Substitutions in a minibinder against thioredoxin from Wolinella succinogenes

Our target is thioredoxin from Wolinella succinogenes, and a small helical binder is redesigned against it.

Target sequence: MRFFGVGAALFLALWLGGCNPQGVALGESAPEISTKNLQGEAVKLENYRGKAVVLRFWAKGCASCVKEMPFLEELWREHEEELVILAINAQDSSREMEAFKEQYHLGYPLLKDDLDITTKRYGVVAIPTMFLIDKEGRLRDKIYGEQPWASTRGRILGIL

Starting design, our first baseline: SEEEEKEIEEAVKFLEKKLSEEELEEIRKYAGNKITFLYAGFLFVAERIKEGGGKNAEKYKKILEVLAKVLKKYKRYKPFVEAYLEELEQ

The predicted pose of the binder on its target:
């Protein structure tokens, strides 16, 4: 397991009174996403008001992204009424993601980020990265890189 | 099923007997229930084997075999387990 330190982005925010320097501010409305499901239909954050949302940026070639999936699937199934997971992928084709979803029996949505629009809007420079959005659509947390699952799990449960 | 739950419980006890408390504490950081504990244990020993295993290599390989056999019975774990086992063969 890799070291889990306070991320560099957190230290940069100290100069700005807690604002995220990537333009995604904690405590404010999460920026809208520009993604499509595997059927090509637009998926918007607005549609999930009333539930906590995890935005998870991933790719099939990201080993640490893939290793975490069974933990995330279990948590999501335990809390389906309160929790939505939107797994956003800018690297793989929709066809590759569809095959992956079927092969790995993933229940939560896999979304395509064409032209990296949502990835850039959220300032994602590495994967895995998660954004935790509360039931009112406010950005509460960013989980950067590989973290112990108990820590990630606790942070997700904290916004339900 | 009741039979599946018993198998999971036996695998948990097997893992708890084979690993030190320090190792078990590290694995517990990833668990939310018994089956995720087994999956975390599988990943833990697999990573150690990938790094060479040290003097625990034979112990970790035995644990890997036991946990993989149990986890492969669950469709939502089987493909992840198989993919990681294939990676270890490299």
């Amino acid at each position: 397991m890799r070291f889990f330190g306070v991320g560099a982005a957190l230290f940069l925010a100290l100069w700005l009174g807690g604002c995220n320097p990537q333009g995604v501010a904690l405590g404010e409305s999460a920026p809208e996403i520009s993604t499509k499901n595997l059927q090509g239909e637009a998926v918007k954050l607005e549609n999930y008001r009333g539930k906590a949302v995890v935005l998870r940026f991933w790719a099939k070639g990201c080993a640490s992204c893939v290793k975490e999936m069974p933990f995330l699937e279990e948590l999501w199934r335990e809390h389906e009424e309160e929790l939505v997971i939107l797994a956003i992928n800018a690297q793989d084709s929709s066809r590759e993601m569809e095959a992956f979803k079927e092969q790995y029996h993933l229940g939560y949505p896999l979304l395509k980020d064409d032209l990296d629009i949502t990835t850039k809007r959220y300032g994602v420079v590495a994967i895995p990265t998660m954004f935790l959005i509360d039931k009112e659509g406010r950005l509460r947390d960013k989980i950067y890189g590989e973290q112990p699952w108990a820590s990630t799990r606790g942070r997700i449960l904290g916004i339900l | 099923s009741e039979e599946e739950e018993k198998e999971i419980e036996e695998a948990v006890k097997f893992l708890e007997k084979k690993l030190s408390e320090e190792e078990l504490e590290e694995i517990r950081k990833y668990a939310g229930n018994k089956i995720t504990f087994l999956y975390a244990g599988f990943l833990f020993v697999a990573e150690r084997i990938k790094e060479g295993g040290g003097k625990n290599a034979e112990k970790y390989k035995k644990i890997l075999e036991v946990l993989a056999k149990v986890l492969k019975k669950y469709k939502r774990y089987k493909p992840f387990v198989e993919a990681y086992l294939e990676e270890l063969e490299q």

Everything I describe, structures and outcomes alike, is computed rather than measured, and real binding may differ.

It is the pair Y30I and F80L whose consequences for binding are reported first: predicted binding worsens. Y30 sits at the end of the binder's second helix, F80 on its fifth. In the baseline, Y30 lies against the target's F71, P148 and W149; isoleucine keeps F71 and W149 but loses P148. F80 nestles among the target's V66, M69, P70 and Y104, and leucine gives up M69. A plausible reason is that both replacements are smaller and lack an aromatic ring, though the pair can't be separated. The baseline stays as it was.

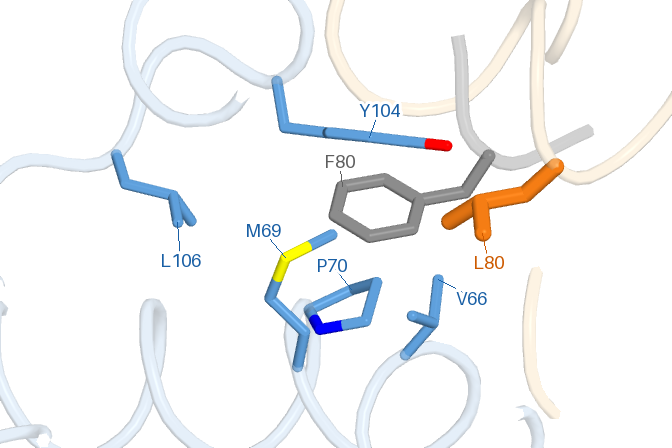
The F80L substitution beside target residues V66, M69, P70, Y104 and L106, with the old side chain in gray, the new one in orange and the target in blue. Throughout, dashed lines are the polar contacts of just the one model drawn; the text goes by what most predictions agree on, which may be fewer bonds.

Next, from the same baseline, a design carries R28F, Y30K and R76V. The combined substitution is predicted to reduce affinity for the target, and by a large margin. R28 makes only marginal contact with the target's A150, and phenylalanine there finds no lasting partner. K30 leaves F71, P148 and W149 for a salt bridge with the target's E146. V76, in the loop before helix 5, still touches the target's E73 and now P70. Perhaps the new salt bridge doesn't repay the lost aromatic contact at position 30, but three changes came together. We keep the baseline.

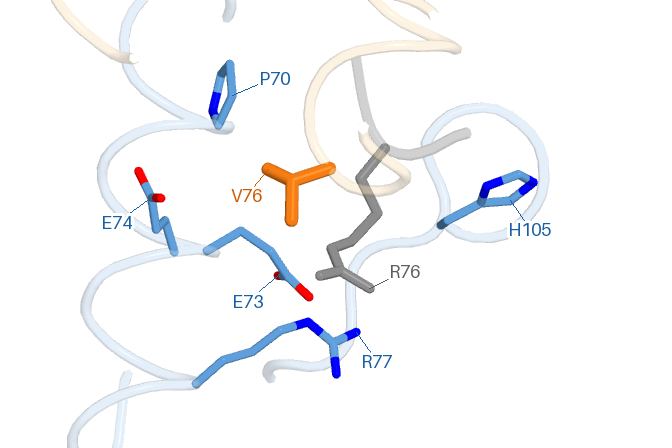
The R76V substitution, shown with target residues P70, E73, E74, R77 and H105.

Now Y30R, G32R and R76E together. Effect on predicted affinity: strongly detrimental. The model doesn't settle on a trustworthy placement for this design, so there are no new contacts to read. What we know is what was there before: Y30 on F71, P148 and W149, G32 grazing the target's R153, and R76 beside E73 and R77. One likely problem is that arginine puts a charge where tyrosine had offered a ring to F71 and W149. The baseline is unchanged.

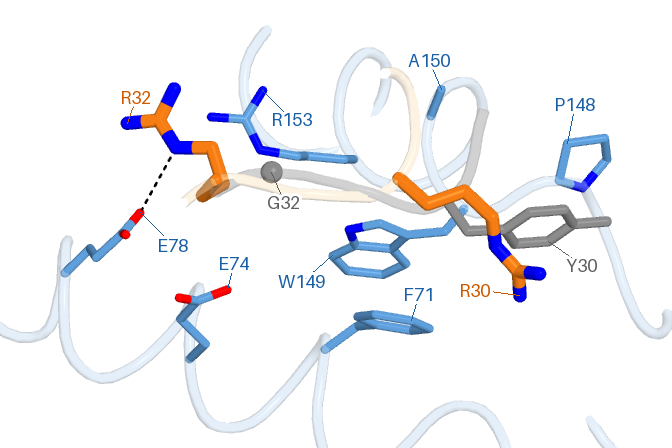
The Y30R and G32R substitutions, shown with target residues F71, E74, E78, P148, W149, A150 and R153.

It is T36R, alone, whose consequences come next: predicted binding worsens greatly. T36 is on the third helix, touching the target's F71 and E74. The arginine still touches F71 and even forms salt bridges with E74 and E78, so on paper it gains. Yet the prediction falls, and nearby the binder's A40 loses its contact with F71. My inference is that a charged group beside F71 costs more here than the salt bridges return. Again, the baseline stands.

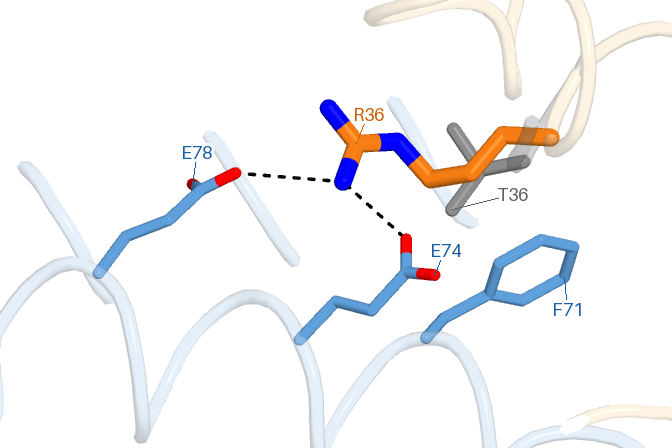
The T36R substitution, shown with target residues F71, E74 and E78.

The next design combines Y39N with R76V. Together they are predicted to reduce affinity for the target, again by a lot. Y39, on helix 3, lies on P70 and F71 of the target, and its side chain hydrogen-bonds to the backbone of the target's K67. The new design has no reliable predicted placement, so we can't say what N39 or V76 touches. Asparagine is smaller and has no ring to offer P70 and F71, which may be part of the trouble. R76V shares the blame, and the baseline remains.

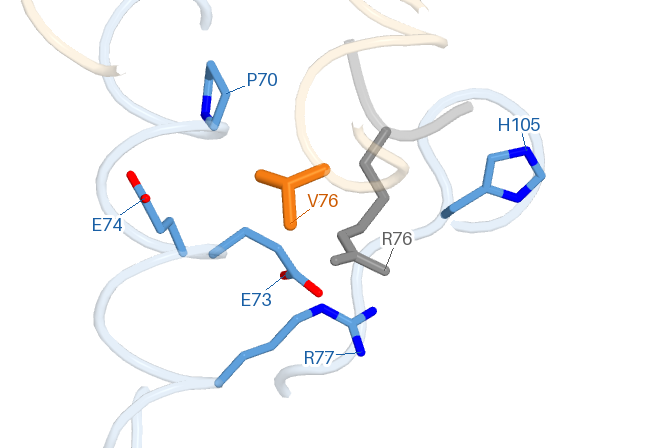
The R76V substitution, shown with target residues P70, E73, E74, R77 and H105.

Then come T36L and Y84V. Effect on predicted affinity: strongly beneficial. Interestingly, the direct contacts hardly change: L36 touches F71 and E74 just as threonine did, and V84, on helix 5, stays on the target's K67 as tyrosine did. Around them, the binder's E87 gains a salt bridge with K67, while K29 loses a backbone hydrogen bond with the target's A150. Leucine is greasier than threonine, which should suit F71, but the two substitutions aren't separated. This design becomes the baseline, so position 36 is now leucine and 84 is valine.

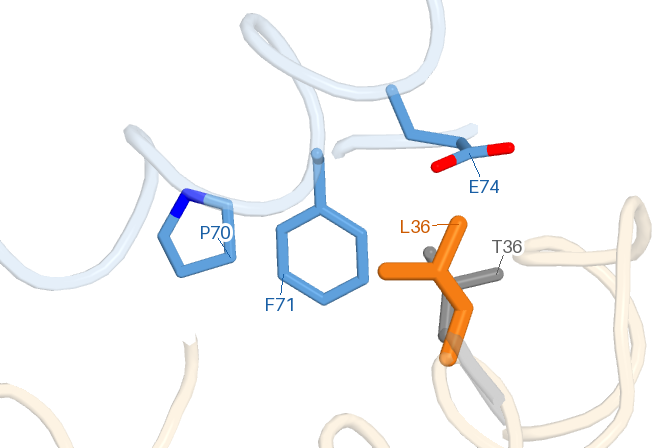
The T36L substitution, shown with target residues P70, F71 and E74.

From that new baseline, it is L43E whose consequences are reported: predicted binding worsens severely. L43 is on helix 3, against the target's K67 and F71. Glutamate stays near K67, where its charge should be welcome, but leaves F71. The binder's E47 picks up a salt bridge with K67, while Y39 loses its hydrogen bond to that residue's backbone. The likely lesson is that a nonpolar side chain facing F71 matters more than another negative charge near K67. The baseline keeps L43.

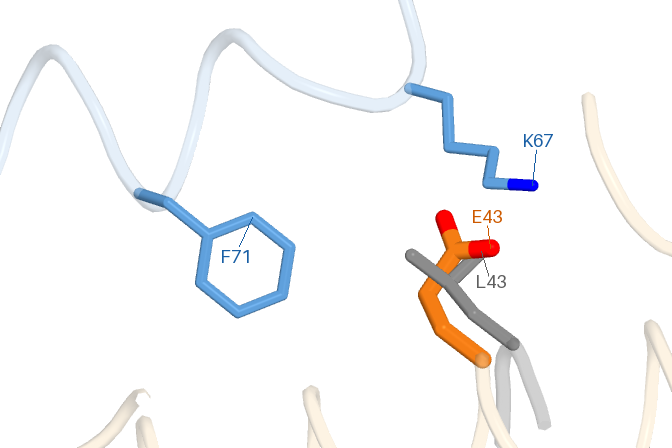
The L43E substitution, shown with target residues K67 and F71.

Next, Y30R, L36N and F80K in one design. The combination is predicted to reduce affinity for the target, and the drop is large. No dependable placement comes out of the model. In the baseline, these three positions cover F71 and W149, then F71 and E74, then V66, M69, P70 and Y104. All three replacements are polar or charged, and that probably suits such a largely nonpolar surface poorly. Which one does most harm, we can't tell. The baseline is kept.

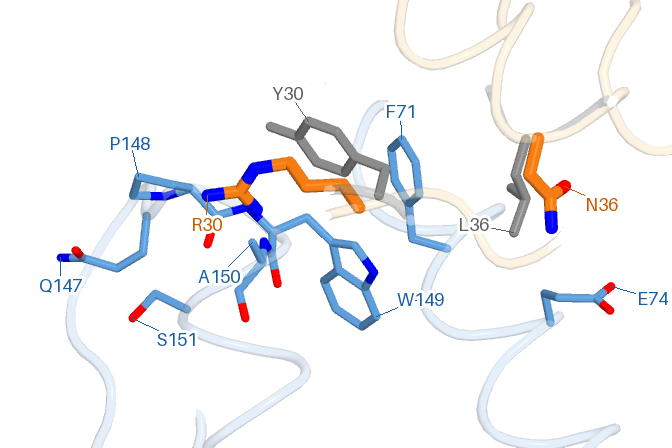
The Y30R and L36N substitutions laid onto the earlier design's pose, shown with target residues F71, E74, Q147, P148, W149, A150 and S151.

Now a single change on helix 5, A83F. Effect on predicted affinity: beneficial. The alanine does little more than graze the target's Y104. Phenylalanine reaches A63, V66 and K67 of the target instead. Because this substitution stands alone, the gain belongs to it, and the simplest reading is that a large aromatic side chain covers nonpolar surface that alanine is too small to reach. F83 goes into the baseline.

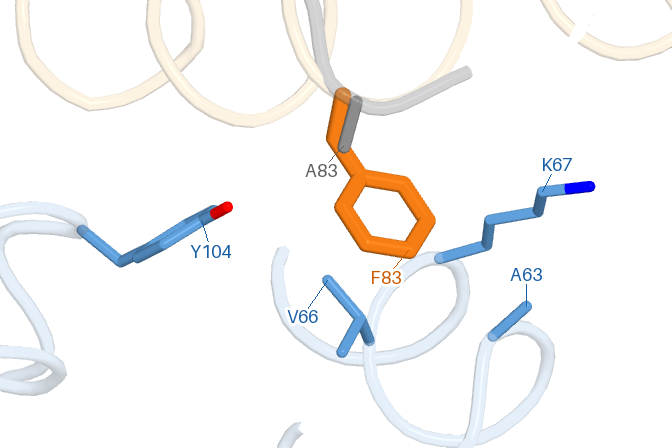
The A83F substitution, shown with target residues A63, V66, K67 and Y104.

It is the trio Y30N, G32S and A57L whose consequences for binding come next: predicted binding improves. N30 gives up F71 but stays on W149, and its side chain hydrogen-bonds to the backbone of W149 and A150. S32, in the loop after helix 2, forms a hydrogen bond with the target's E78, where glycine had no side chain to offer one. L57, on helix 4, touches nothing on the target before or after. The new hydrogen bonds may account for the gain, but a contribution from L57 can't be excluded. All three are carried forward.

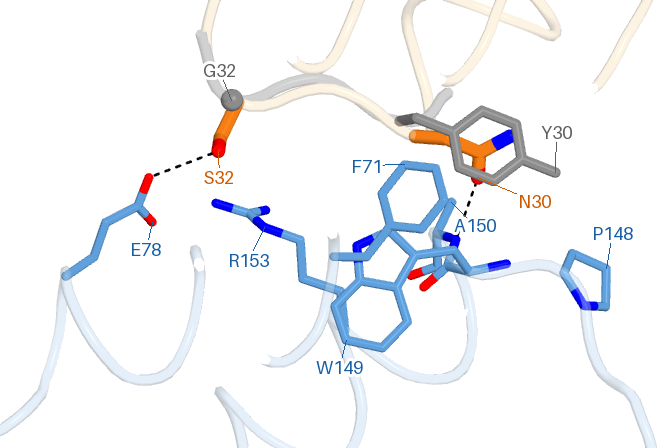
The Y30N and G32S substitutions, shown with target residues F71, E78, P148, W149, A150 and R153.

On this baseline we try L36D, R76D and P79K. Together they are predicted to reduce affinity for the target drastically. Once more, the model offers no placement worth trusting. The baseline has L36 on F71 and E74, R76 in a salt bridge with E74, and P79 against the target's Q103 and Y104. An aspartate at position 36 would swap a greasy contact for a negative charge near E74, a likely source of trouble. The other two changes may add to it. The baseline stays.

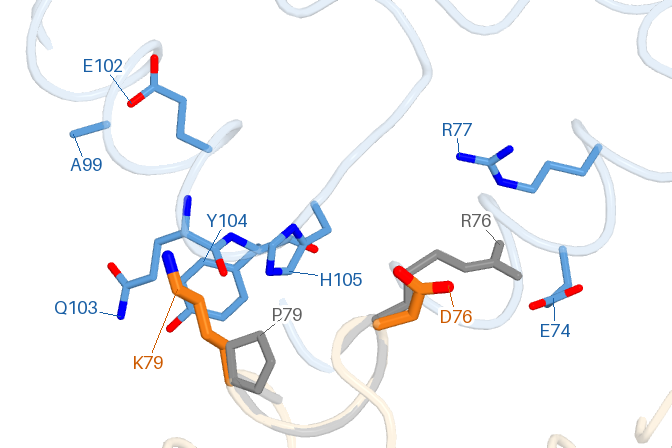
The R76D and P79K substitutions laid onto the earlier design's pose, shown with target residues E74, R77, A99, E102, Q103, Y104 and H105.

Next, R76H, Y77F and F80L. Effect on predicted affinity: detrimental. H76 gives up the salt bridge with E74 and moves to the target's H105. F77 keeps the tyrosine's contact with P70. L80 keeps V66, P70 and Y104 but loses M69, the same loss we saw when F80L was paired with Y30I. The smaller, ringless leucine may simply fill this site less well, though neither design tests it alone. We hold on to the baseline.

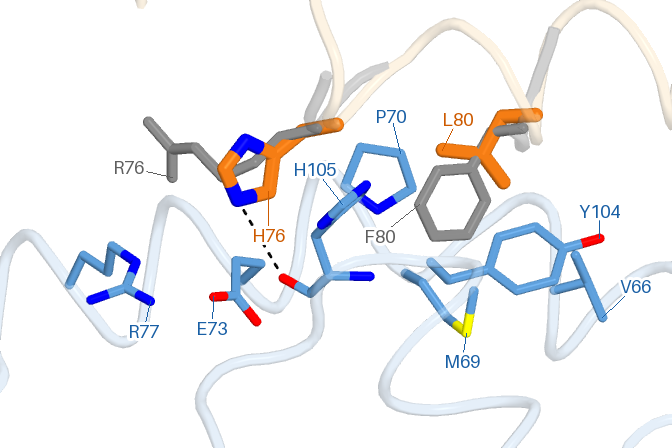
The F80L and R76H substitutions, shown with target residues V66, M69, P70, E73, R77, Y104 and H105.

It is R76D with F83Y whose consequences are reported now: predicted binding holds at about the same level. D76 loses the salt bridge with E74 and only brushes H105. Y83 stays on A63 and V66, trades K67 for Y104, and its side chain hydrogen-bonds to the backbone of the target's K60. Tyrosine keeps the aromatic ring, which may be why position 83 tolerates it. Whether a gain there hides a loss at 76 remains open. The baseline is not replaced.

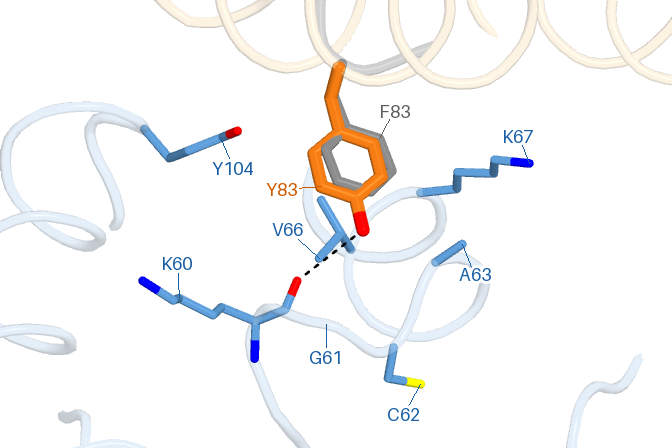
The F83Y substitution, shown with target residues K60, G61, C62, A63, V66, K67 and Y104.

The next design has E47W and V84Y. The pair is predicted to reduce affinity for the target. W47, on helix 3, makes no lasting contact with the target, and neither did E47. Y84 returns to the starting residue and still touches K67, but the salt bridge between the binder's E87 and K67 disappears. Losing that charge pairing could explain the drop, though E47W may contribute too. V84 stays in the baseline.

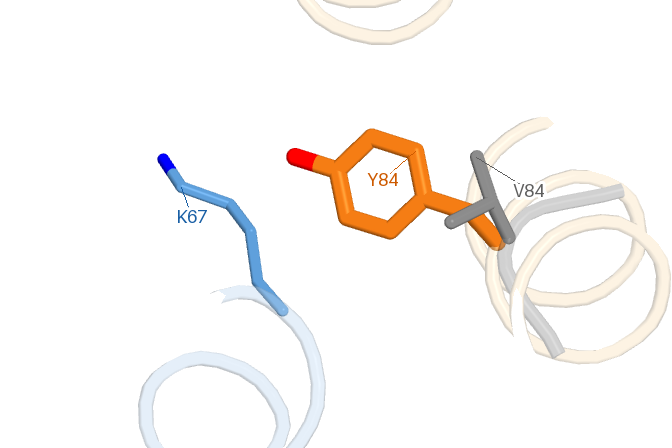
The V84Y substitution, shown with target residue K67.

Y77H is tested by itself. Effect on predicted affinity: none to speak of. Y77 rests on the target's P70 from the loop before helix 5. Histidine only skims that proline, while the binder's L36 now reaches it. That neighbouring contact may compensate, and in any case the tyrosine doesn't look essential. With no improvement, the baseline stays.

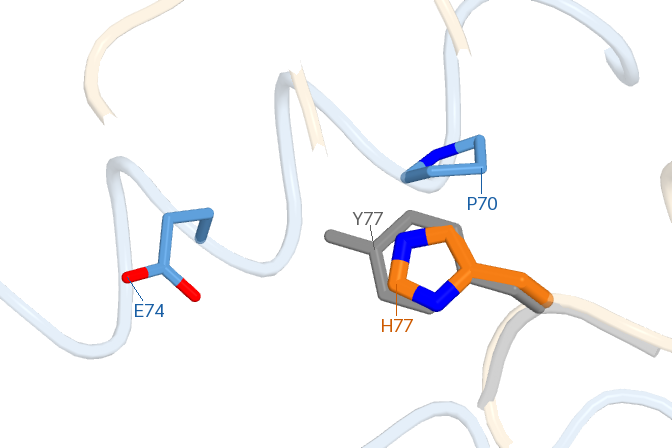
The Y77H substitution, shown with target residues P70 and E74.

It is K75R and P79M whose consequences we look at now: predicted binding holds, about level with the baseline. R75 stays against H105, and M79 stays against Q103 and Y104. Arginine preserves lysine's positive charge and methionine is still nonpolar, so an even result is unsurprising. The baseline is retained.

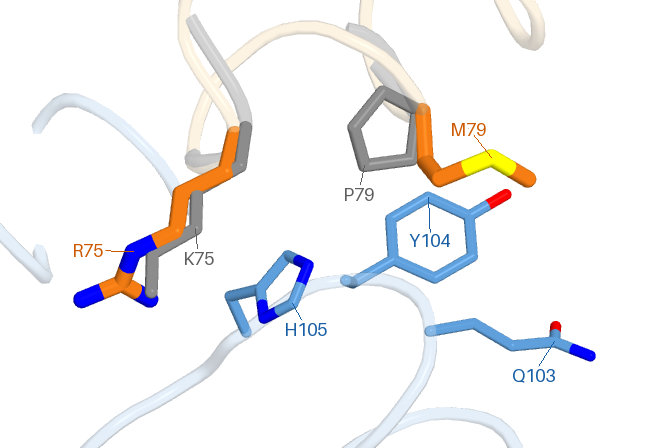
The P79M and K75R substitutions, shown with target residues Q103, Y104 and H105.

That was the last design. The overall best is the one that brought in Y30N, G32S and A57L, on top of T36L, Y84V and A83F. Its predicted affinity is far better than the starting design's, and its interface is modelled with confidence.

Best design: SEEEEKEIEEAVKFLEKKLSEEELEEIRKNASNKILFLYAGFLFVAERIKEGGGKNLEKYKKILEVLAKVLKKYKRYKPFVEFVLEELEQ

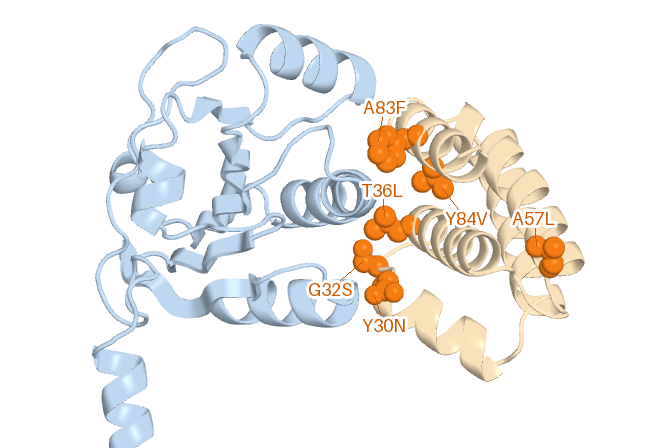
The whole final complex, with the target in pale blue, the binder in pale orange, and the side chains that differ from the start as orange spheres.

So what does this target want from a binder, as far as the predictions go? At its centre they favor nonpolar and aromatic side chains. Around F71, that means leucine at binder positions 36 and 43, and probably the tyrosine at 39. Arginine at 36 and glutamate at 43 each fail alone, even with opposite charges on the target nearby. Around V66, M69, P70 and Y104, keep phenylalanine at 80; leucine there appears only in weaker designs, always in company. At 83, a large aromatic clearly beats alanine, and tyrosine seems acceptable.

At the edges, polar groups can help. Asparagine at 30, near W149 and A150, and serine at 32, near E78, arrive together in a better design. Lysine or arginine at 30 appears only in much worse ones, though never alone. Valine at 84, with E87 free to pair with K67, looks preferable to tyrosine, again with partners in play.

The loop is more forgiving. Position 77 accepts histidine, and 75 and 79 accept arginine and methionine as a pair. Position 76 is unresolved: aspartate held level once, but every other change there came in a weaker design with other substitutions, so arginine is the cautious choice. Above all, avoid placing charge against F71 and its nonpolar neighbours in the hope that a salt bridge will pay for it.